The target is a zinc ribbon domain-containing protein from Gammaproteobacteria.

Target sequence: MTRNNATSSYDCPHCGQSLSQTAHGQQWHCAHCEQDYLERVLCPTCQSPLEVLKACGAVDYFCPQCNSLQSKRQVIYQLQSI

Starting antibody Fv, numbered sequentially along each chain: VH: DVQLQESGPSLVKPSQTLSLTCSVTGDSVRVKFASWIRKFPGNRLEYMGYVVDPDRTNYNPSLKSRISITRDTSKNQYYLDLNSVTTEDTATYYCANLQLAYWGQGTLVTVSA VL: DIVLTQSPATLSVTPGNSVSLSCRASQSVIIILHWYQQKSHESPRLLIKYANERESGIPSRFRGRGRGTRFRLSINSVETEDFGMYFCQQNNDGQYTFGGGTKLEIK

Modelled complex:
């Protein structure tokens, strides 16, 4: 699942219904399945977890495996059930 | 293997600037951005910050007026400057990668008249 | 700022017994909570990331759990090499903070 905007919505990977975002922004909830998810960010090239660099109101994503910065429009957003 | 090593003076006088260097060797690809952390006497850890580019930093707000973190990518070195130190800045200083999975050995810096 | 409060401050245990260390966050960190071990004169060692994921090379007797504001680190059948300081650390939303630590010592 690829999206290029943090305000995008998700469909539940189990039941397909829309997820609701919690107050902290990285947690998503399926009311139908009563399941919570953490949003994680992966490298579009090698799918390794990205390092998140927050500085001066900007967010960058760095892949240590590829030694490269990744555009937030190209990163892979993945839901991890919690 | 990745190795990080802190270097610099072990004794600094009050009101001076503490300056430390973090050198990264081995698989330096895995440490492109480094953090600074310090441990005070009494085992309290404090995250200090990191730098992405010269104009884009992430500093602990309590240090923001006194801290400067820079890097030299050609040398795989990262630098910490802490201005106007007091005895309360006595600590062991570490550098680490952003995930805090690889740490240097630490260097004790004592601030004393 | 998110404050992490660890308890107890000191935990005395006889090798072979099991222990559980607590970390409480002042507001939710979801599962973005990590555990470190630090022995005397050594650098911190990452044990557990994202509440329950053991770092490579960490023995299975170390287990993490929790989410939101309450987290625990369990050590089953403590070994003599396990004595030292344990810290929780969070970096939810790009700010990094550490707990005050729990000292695990021989009873």

Every structure here, and every judgment that a change raises, lowers or preserves binding, comes from computation rather than measurement.

The first variant combines heavy V29Y and F33L in CDR-H1, where V29 rests against target N67 and F33 against target L53, F62 and L69. I'd call the pair a heavy loser for predicted binding. The variant cannot be placed reliably, so its contacts are unknown. Leucine may cover the hydrophobic patch less well, or tyrosine may crowd its site.

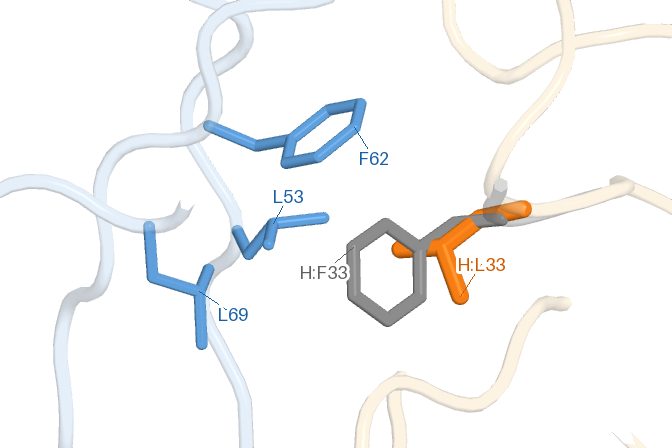
Heavy F33L, laid onto the earlier pose, near target L53, F62 and L69, with the old side chain gray, the new one orange and target residues blue. Dashes in these pictures mark polar contacts in a single prediction; the text follows the consensus of the predictions, so the two can differ.

Light I32S replaces a CDR-L1 isoleucine that only grazes target Q26 and L38. Where this substitution is made, predicted affinity slips. No dependable pose emerges, and such faint contacts hardly explain the loss, though the isoleucine may support its loop.

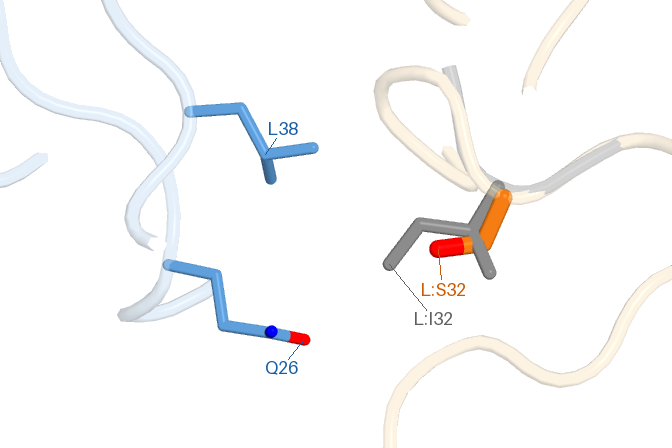
Light I32S, laid onto the earlier pose, near target Q26 and L38.

Next come heavy R30S and F33D. R30 brushes target P64, while F33 lies on target L53, F62 and L69. These mutations severely compromise predicted affinity. The pose is uncertain, but a carboxylate is plausibly a poor partner for three hydrophobic side chains.

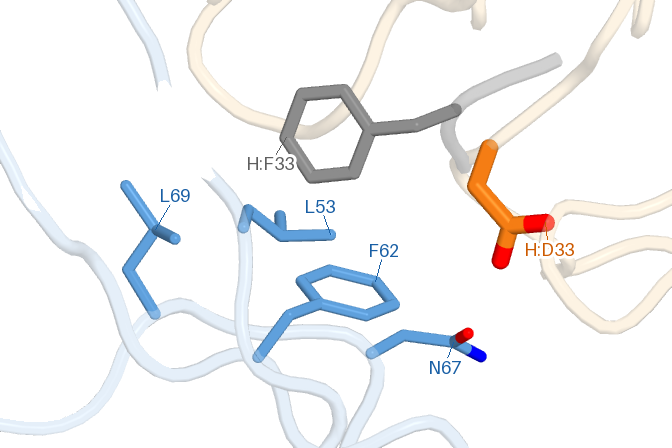
Heavy F33D with target L53, F62, N67 and L69.

Heavy Y50V and light Y50R replace two tyrosines. The heavy one contacts target L53 and hydrogen-bonds to the target's K54 backbone, and the light one leans on target R40. Our calculations indicate that the pair disfavors complex formation. Without a trustworthy pose, we can only infer why: valine cannot make that side-chain hydrogen bond, and arginine may repel R40.

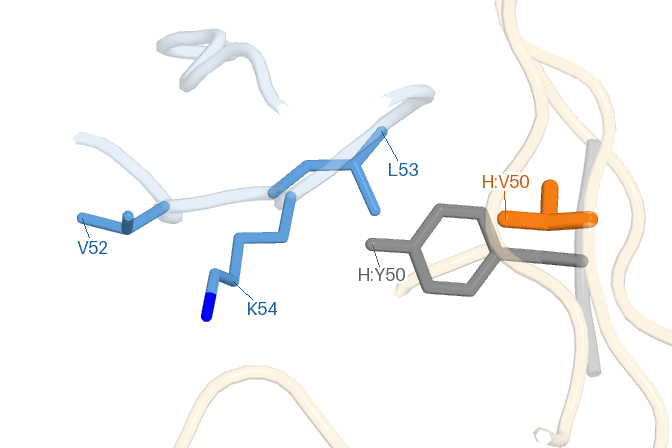
Heavy Y50V with target V52, L53 and K54.

Heavy R56S comes with light I30Q. R56 forms a salt bridge with target D60, and I30 nestles among target H24, Q26, Q27 and L38. With both applied, binding is predicted to be sharply reduced. The new contacts are unresolved, and either the missing charge or the loss of nonpolar packing could be responsible.

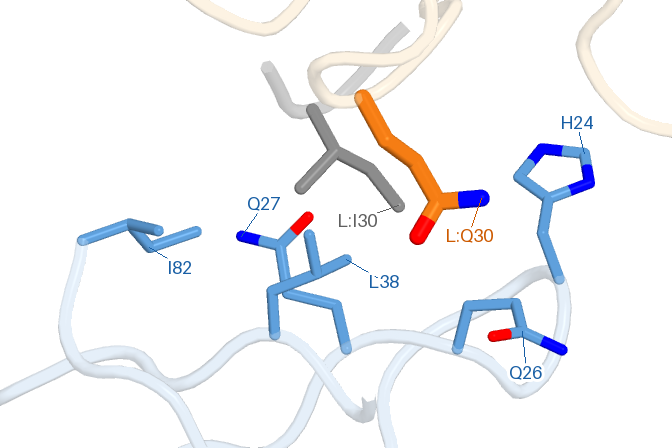
Light I30Q with target H24, Q26, Q27, L38 and I82.

Heavy F33N and V52F alter two residues that both touch target L53, with F33 also covering target F62 and L69. In silico, affinity declines relative to the running best, still the starting design. No convincing pose is found. A ring added at 52 may be unable to make up for the one removed at 33.

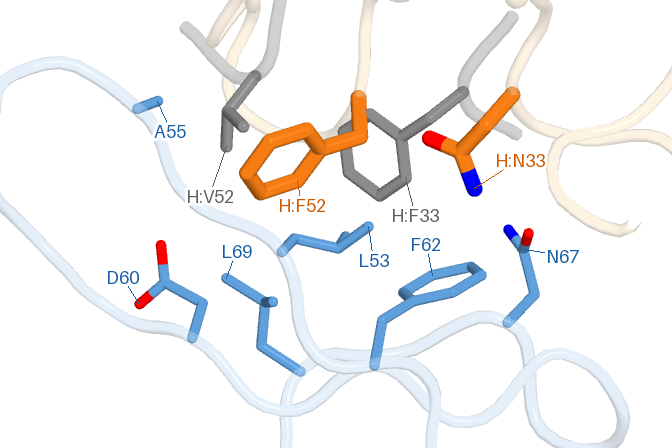
Heavy V52F and F33N with target L53, A55, D60, F62, N67 and L69.

Light I30S changes only the isoleucine lying among target H24, Q26, Q27 and L38. I'd call it a loser for predicted binding. Its pose is also unsettled, but serine is probably too small and polar to fill this site.

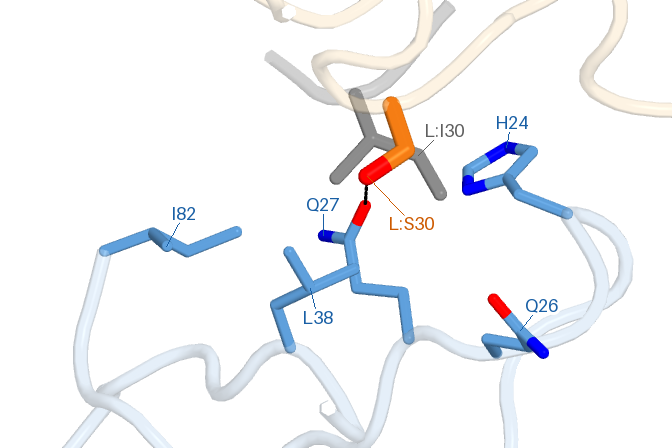
Light I30S with target H24, Q26, Q27, L38 and I82.

Light N92V, in CDR-L3, replaces an asparagine with only glancing contact to target H24 and Q26. Where it is made, predicted affinity climbs, and this variant becomes the running best. V92 packs against H24, and its backbone hydrogen-bonds to Q26. Light D93 gains a hydrogen bond to H24 and light I30 reaches target A23, although salt bridges from light E53 to target R40 and light D93 to target K54 disappear. A snugger fit around H24 seems to outweigh them.

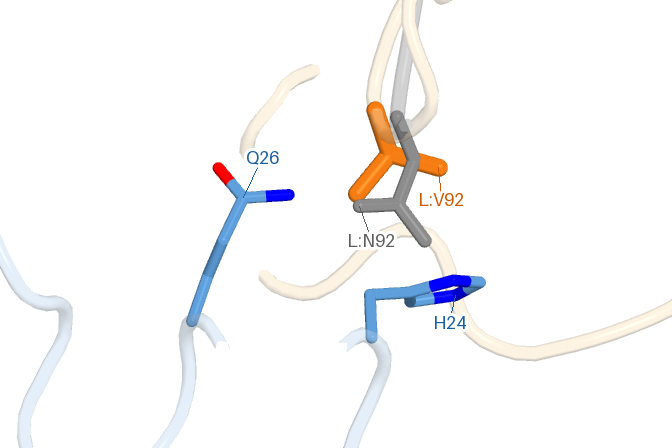
Light N92V with target H24 and Q26.

Heavy V52Y and Q99P follow. V52, in CDR-H2, touches target L53, and Q99, in CDR-H3, packs against and hydrogen-bonds to target E51. The mutations boost predicted affinity, and both are carried forward. Y52 keeps L53, extends to target A55 and D60, and hydrogen-bonds to D60. P99 lies against target E51 and P64, while light N91 and Y96 take over hydrogen bonding to E51. Broader coverage probably helps, though neither substitution can be credited alone.

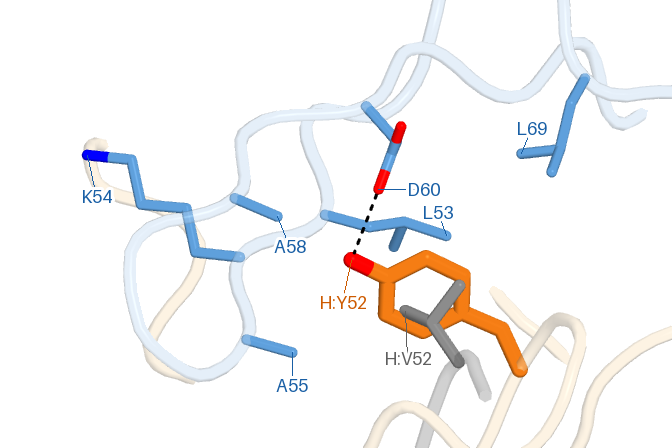
Heavy V52Y with target L53, K54, A55, A58, D60 and L69.

Heavy P99Q is paired with light I30F. The proline contacts target E51 and P64, and the isoleucine target A23, H24, Q26, Q27 and L38. Our calculations indicate that the pair strongly disfavors complex formation. Q99 regains its E51 hydrogen bond but loses P64, and F30 shifts from A23, H24 and Q26 toward target D36 and Y37. Heavy V29 and K32 also lose backbone hydrogen bonds to target N67, suggesting that the whole binder sits differently.

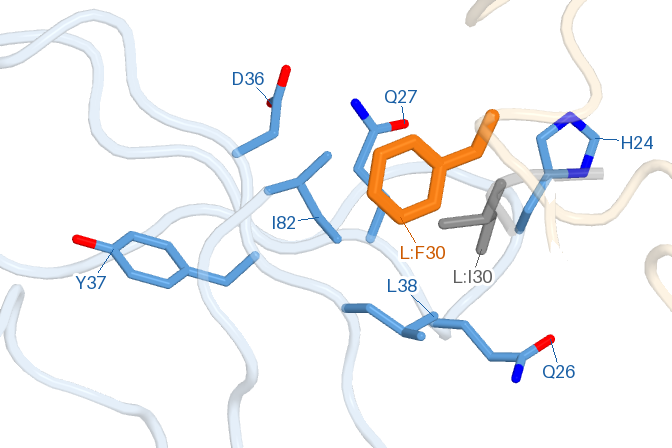
Light I30F with target H24, Q26, Q27, D36, Y37, L38 and I82.

Heavy D53W and light I30W introduce two tryptophans. D53 skims target L69, and I30 occupies the site around target H24 and L38. With these applied, binding is expected to be greatly reduced. W53 adds no real contact, and W30 keeps most of the isoleucine's partners. However, heavy V29, K32 and F33 lose contacts with target N67, F62 and L69, respectively, so the added bulk may pry CDR-H1 away.

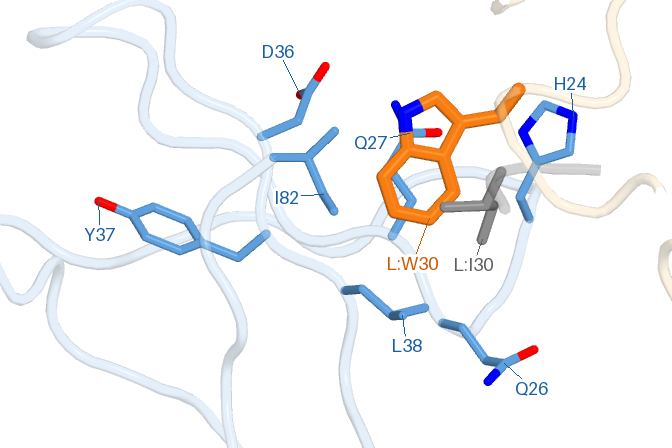
Light I30W with target H24, Q26, Q27, D36, Y37, L38 and I82.

Heavy L98I and light Y96R alter both CDR3 loops. L98 touches target L53, and Y96 hydrogen-bonds to target E51. In silico, affinity improves over the running best, and both substitutions are kept. I98 contacts E51 as well as L53, and R96 forms a salt bridge with E51. Pairing that charge may more than repay the lost hydrogen bonds from light N91 to E51 and light D93 to target H24, though the isoleucine could also contribute.

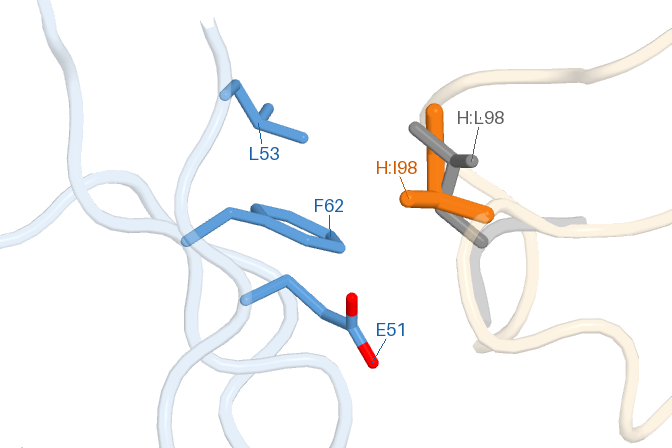
Heavy L98I with target E51, L53 and F62.

Heavy D53S and T57D change CDR-H2 residues that lightly touch the target, D53 at L69 and T57 at K54 and A55. I'd call the pair neutral for predicted binding, so the running best stands. S53 makes no lasting contact and D57 remains peripheral, which probably leaves little to gain or lose.

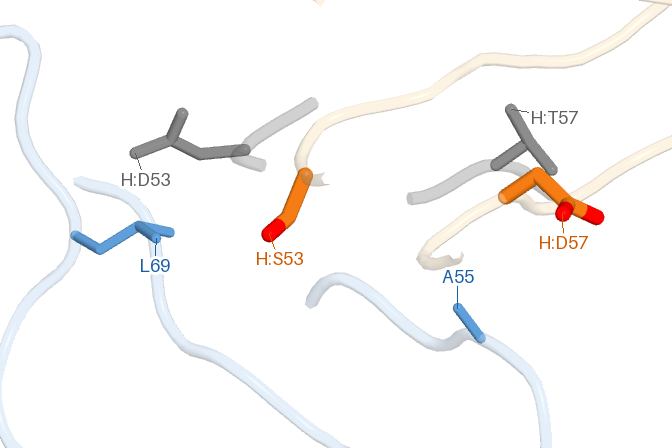
Heavy T57D and D53S with target A55 and L69.

Heavy Y50D and Y52S replace the tyrosines on target L53, which also hydrogen-bond to the target's K54 backbone and D60, respectively. Where both are made, predicted affinity falls steeply. D50 has no stable contact, S52 scarcely reaches L53, and heavy N58 loses its own bond to the K54 backbone. Short polar side chains seem unable to cover this strand.

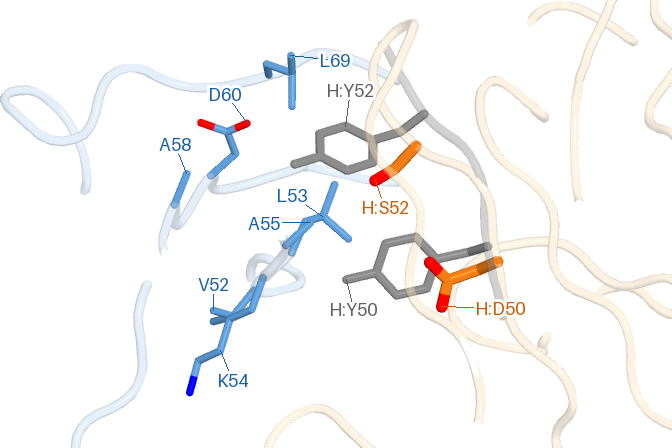
Heavy Y52S and Y50D with target V52, L53, K54, A55, A58, D60 and L69.

Heavy R56S now appears alone, removing an arginine that lies along target A55 and A58 and pairs with target D60. The mutation spares predicted affinity but is not carried forward. S56 only brushes A55, so the salt bridge looks dispensable, perhaps because heavy Y52 also engages D60. This points toward light I30Q in the earlier pairing, although that design lacked Y52.

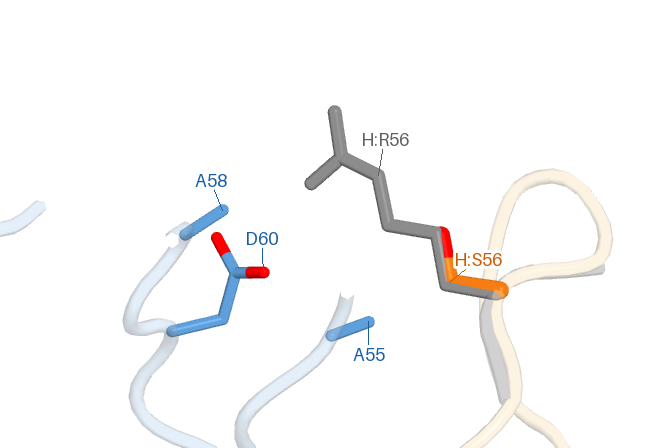
Heavy R56S with target A55, A58 and D60.

Heavy F33D is also tried alone, with the ring now resting on target F62 and L69. Our calculations indicate that it disfavors complex formation. D33 keeps F62 but loses L69, and it likely pays for placing a charge against a nonpolar surface.

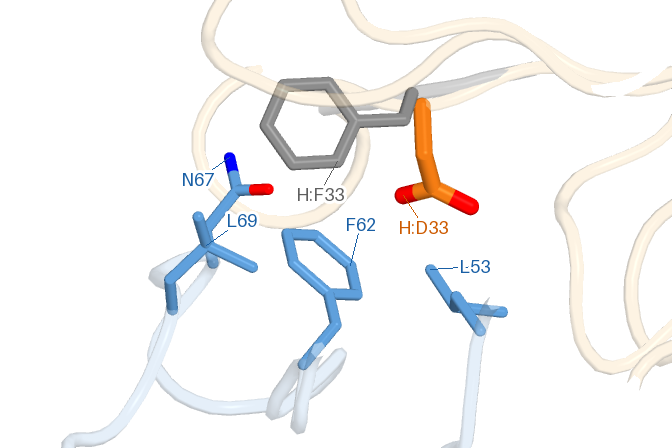
Heavy F33D with target L53, F62, N67 and L69.

Heavy P99Q and light V92N restore two starting residues. P99 touches target E51 and P64, while V92 engages target H24 and Q26. With both applied, binding is presumably reduced. Q99 keeps the proline's partners, but N92 merely grazes Q26, and light S28 and I30 lose their hold on H24. This fits the earlier predicted gain from valine alone, without clearing Q99.

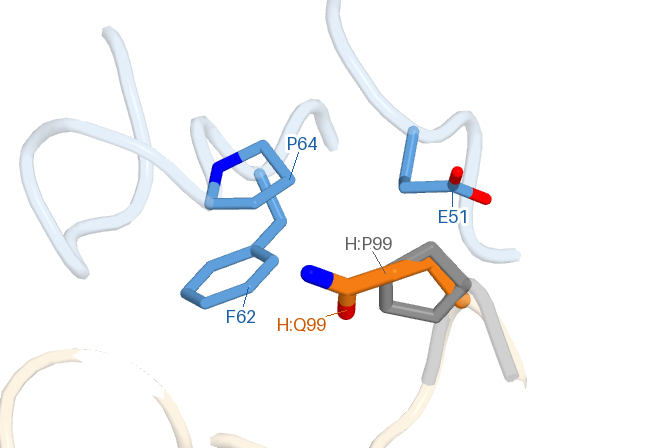
Heavy P99Q with target E51, F62 and P64.

Heavy Y52H comes with N58Y. Y52 spans target L53, A55 and D60, and N58 hydrogen-bonds to the target's K54 backbone. In silico, affinity declines relative to the running best. H52 preserves the D60 hydrogen bond but misses A55, and Y58 loses the backbone bond. Either loss could matter.

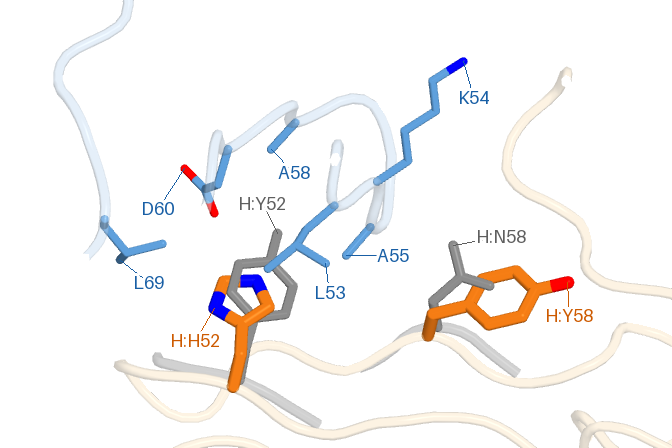
Heavy Y52H and N58Y with target L53, K54, A55, A58, D60 and L69.

The best design overall carries heavy V52Y, L98I and Q99P with light N92V and Y96R. It is predicted to bind far better than the start, with a modelled interface of moderate confidence.

Final design: VH: DVQLQESGPSLVKPSQTLSLTCSVTGDSVRVKFASWIRKFPGNRLEYMGYVYDPDRTNYNPSLKSRISITRDTSKNQYYLDLNSVTTEDTATYYCANIPLAYWGQGTLVTVSA VL: DIVLTQSPATLSVTPGNSVSLSCRASQSVIIILHWYQQKSHESPRLLIKYANERESGIPSRFRGRGRGTRFRLSINSVETEDFGMYFCQQNVDGQRTFGGGTKLEIK

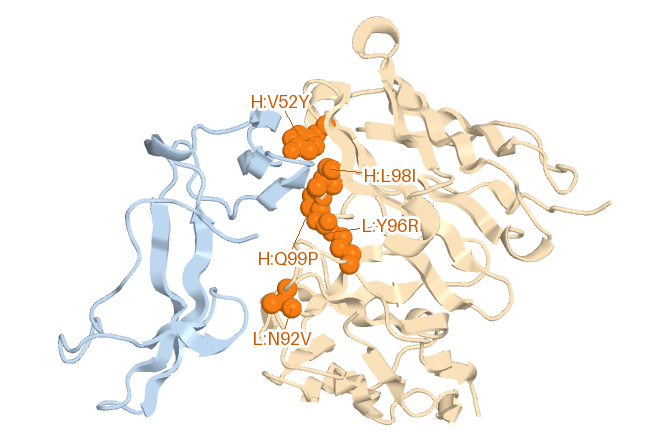
The whole final complex, with the target pale blue, the binder pale orange and side chains that differ from the start as orange spheres.

The predictions favor a binder that covers the target's hydrophobic strand residues and pairs the polar groups beside them. On the heavy chain, that means F33 over target F62 and L69, and Y50, Y52 and I98 around target L53. Heavy Y50 and N58 supply hydrogen bonds to the target's K54 backbone, and heavy Y52 supplies one to target D60. Target E51 appears well served by light R96, with heavy I98 and P99 alongside, though these residues arrived in paired substitutions. Around target H24, Q26 and L38, the predictions favor compact, branched hydrophobic side chains at light 30 and 92, and keeping light I32.

They argue against short polar residues at heavy 33, 50 and 52 or light 30, and against large rings at light 30, although much of that evidence also comes from pairs. Heavy 53, 56 and 57 appear to tolerate small polar replacements, so a salt bridge at the rim may matter less than a close fit at the center.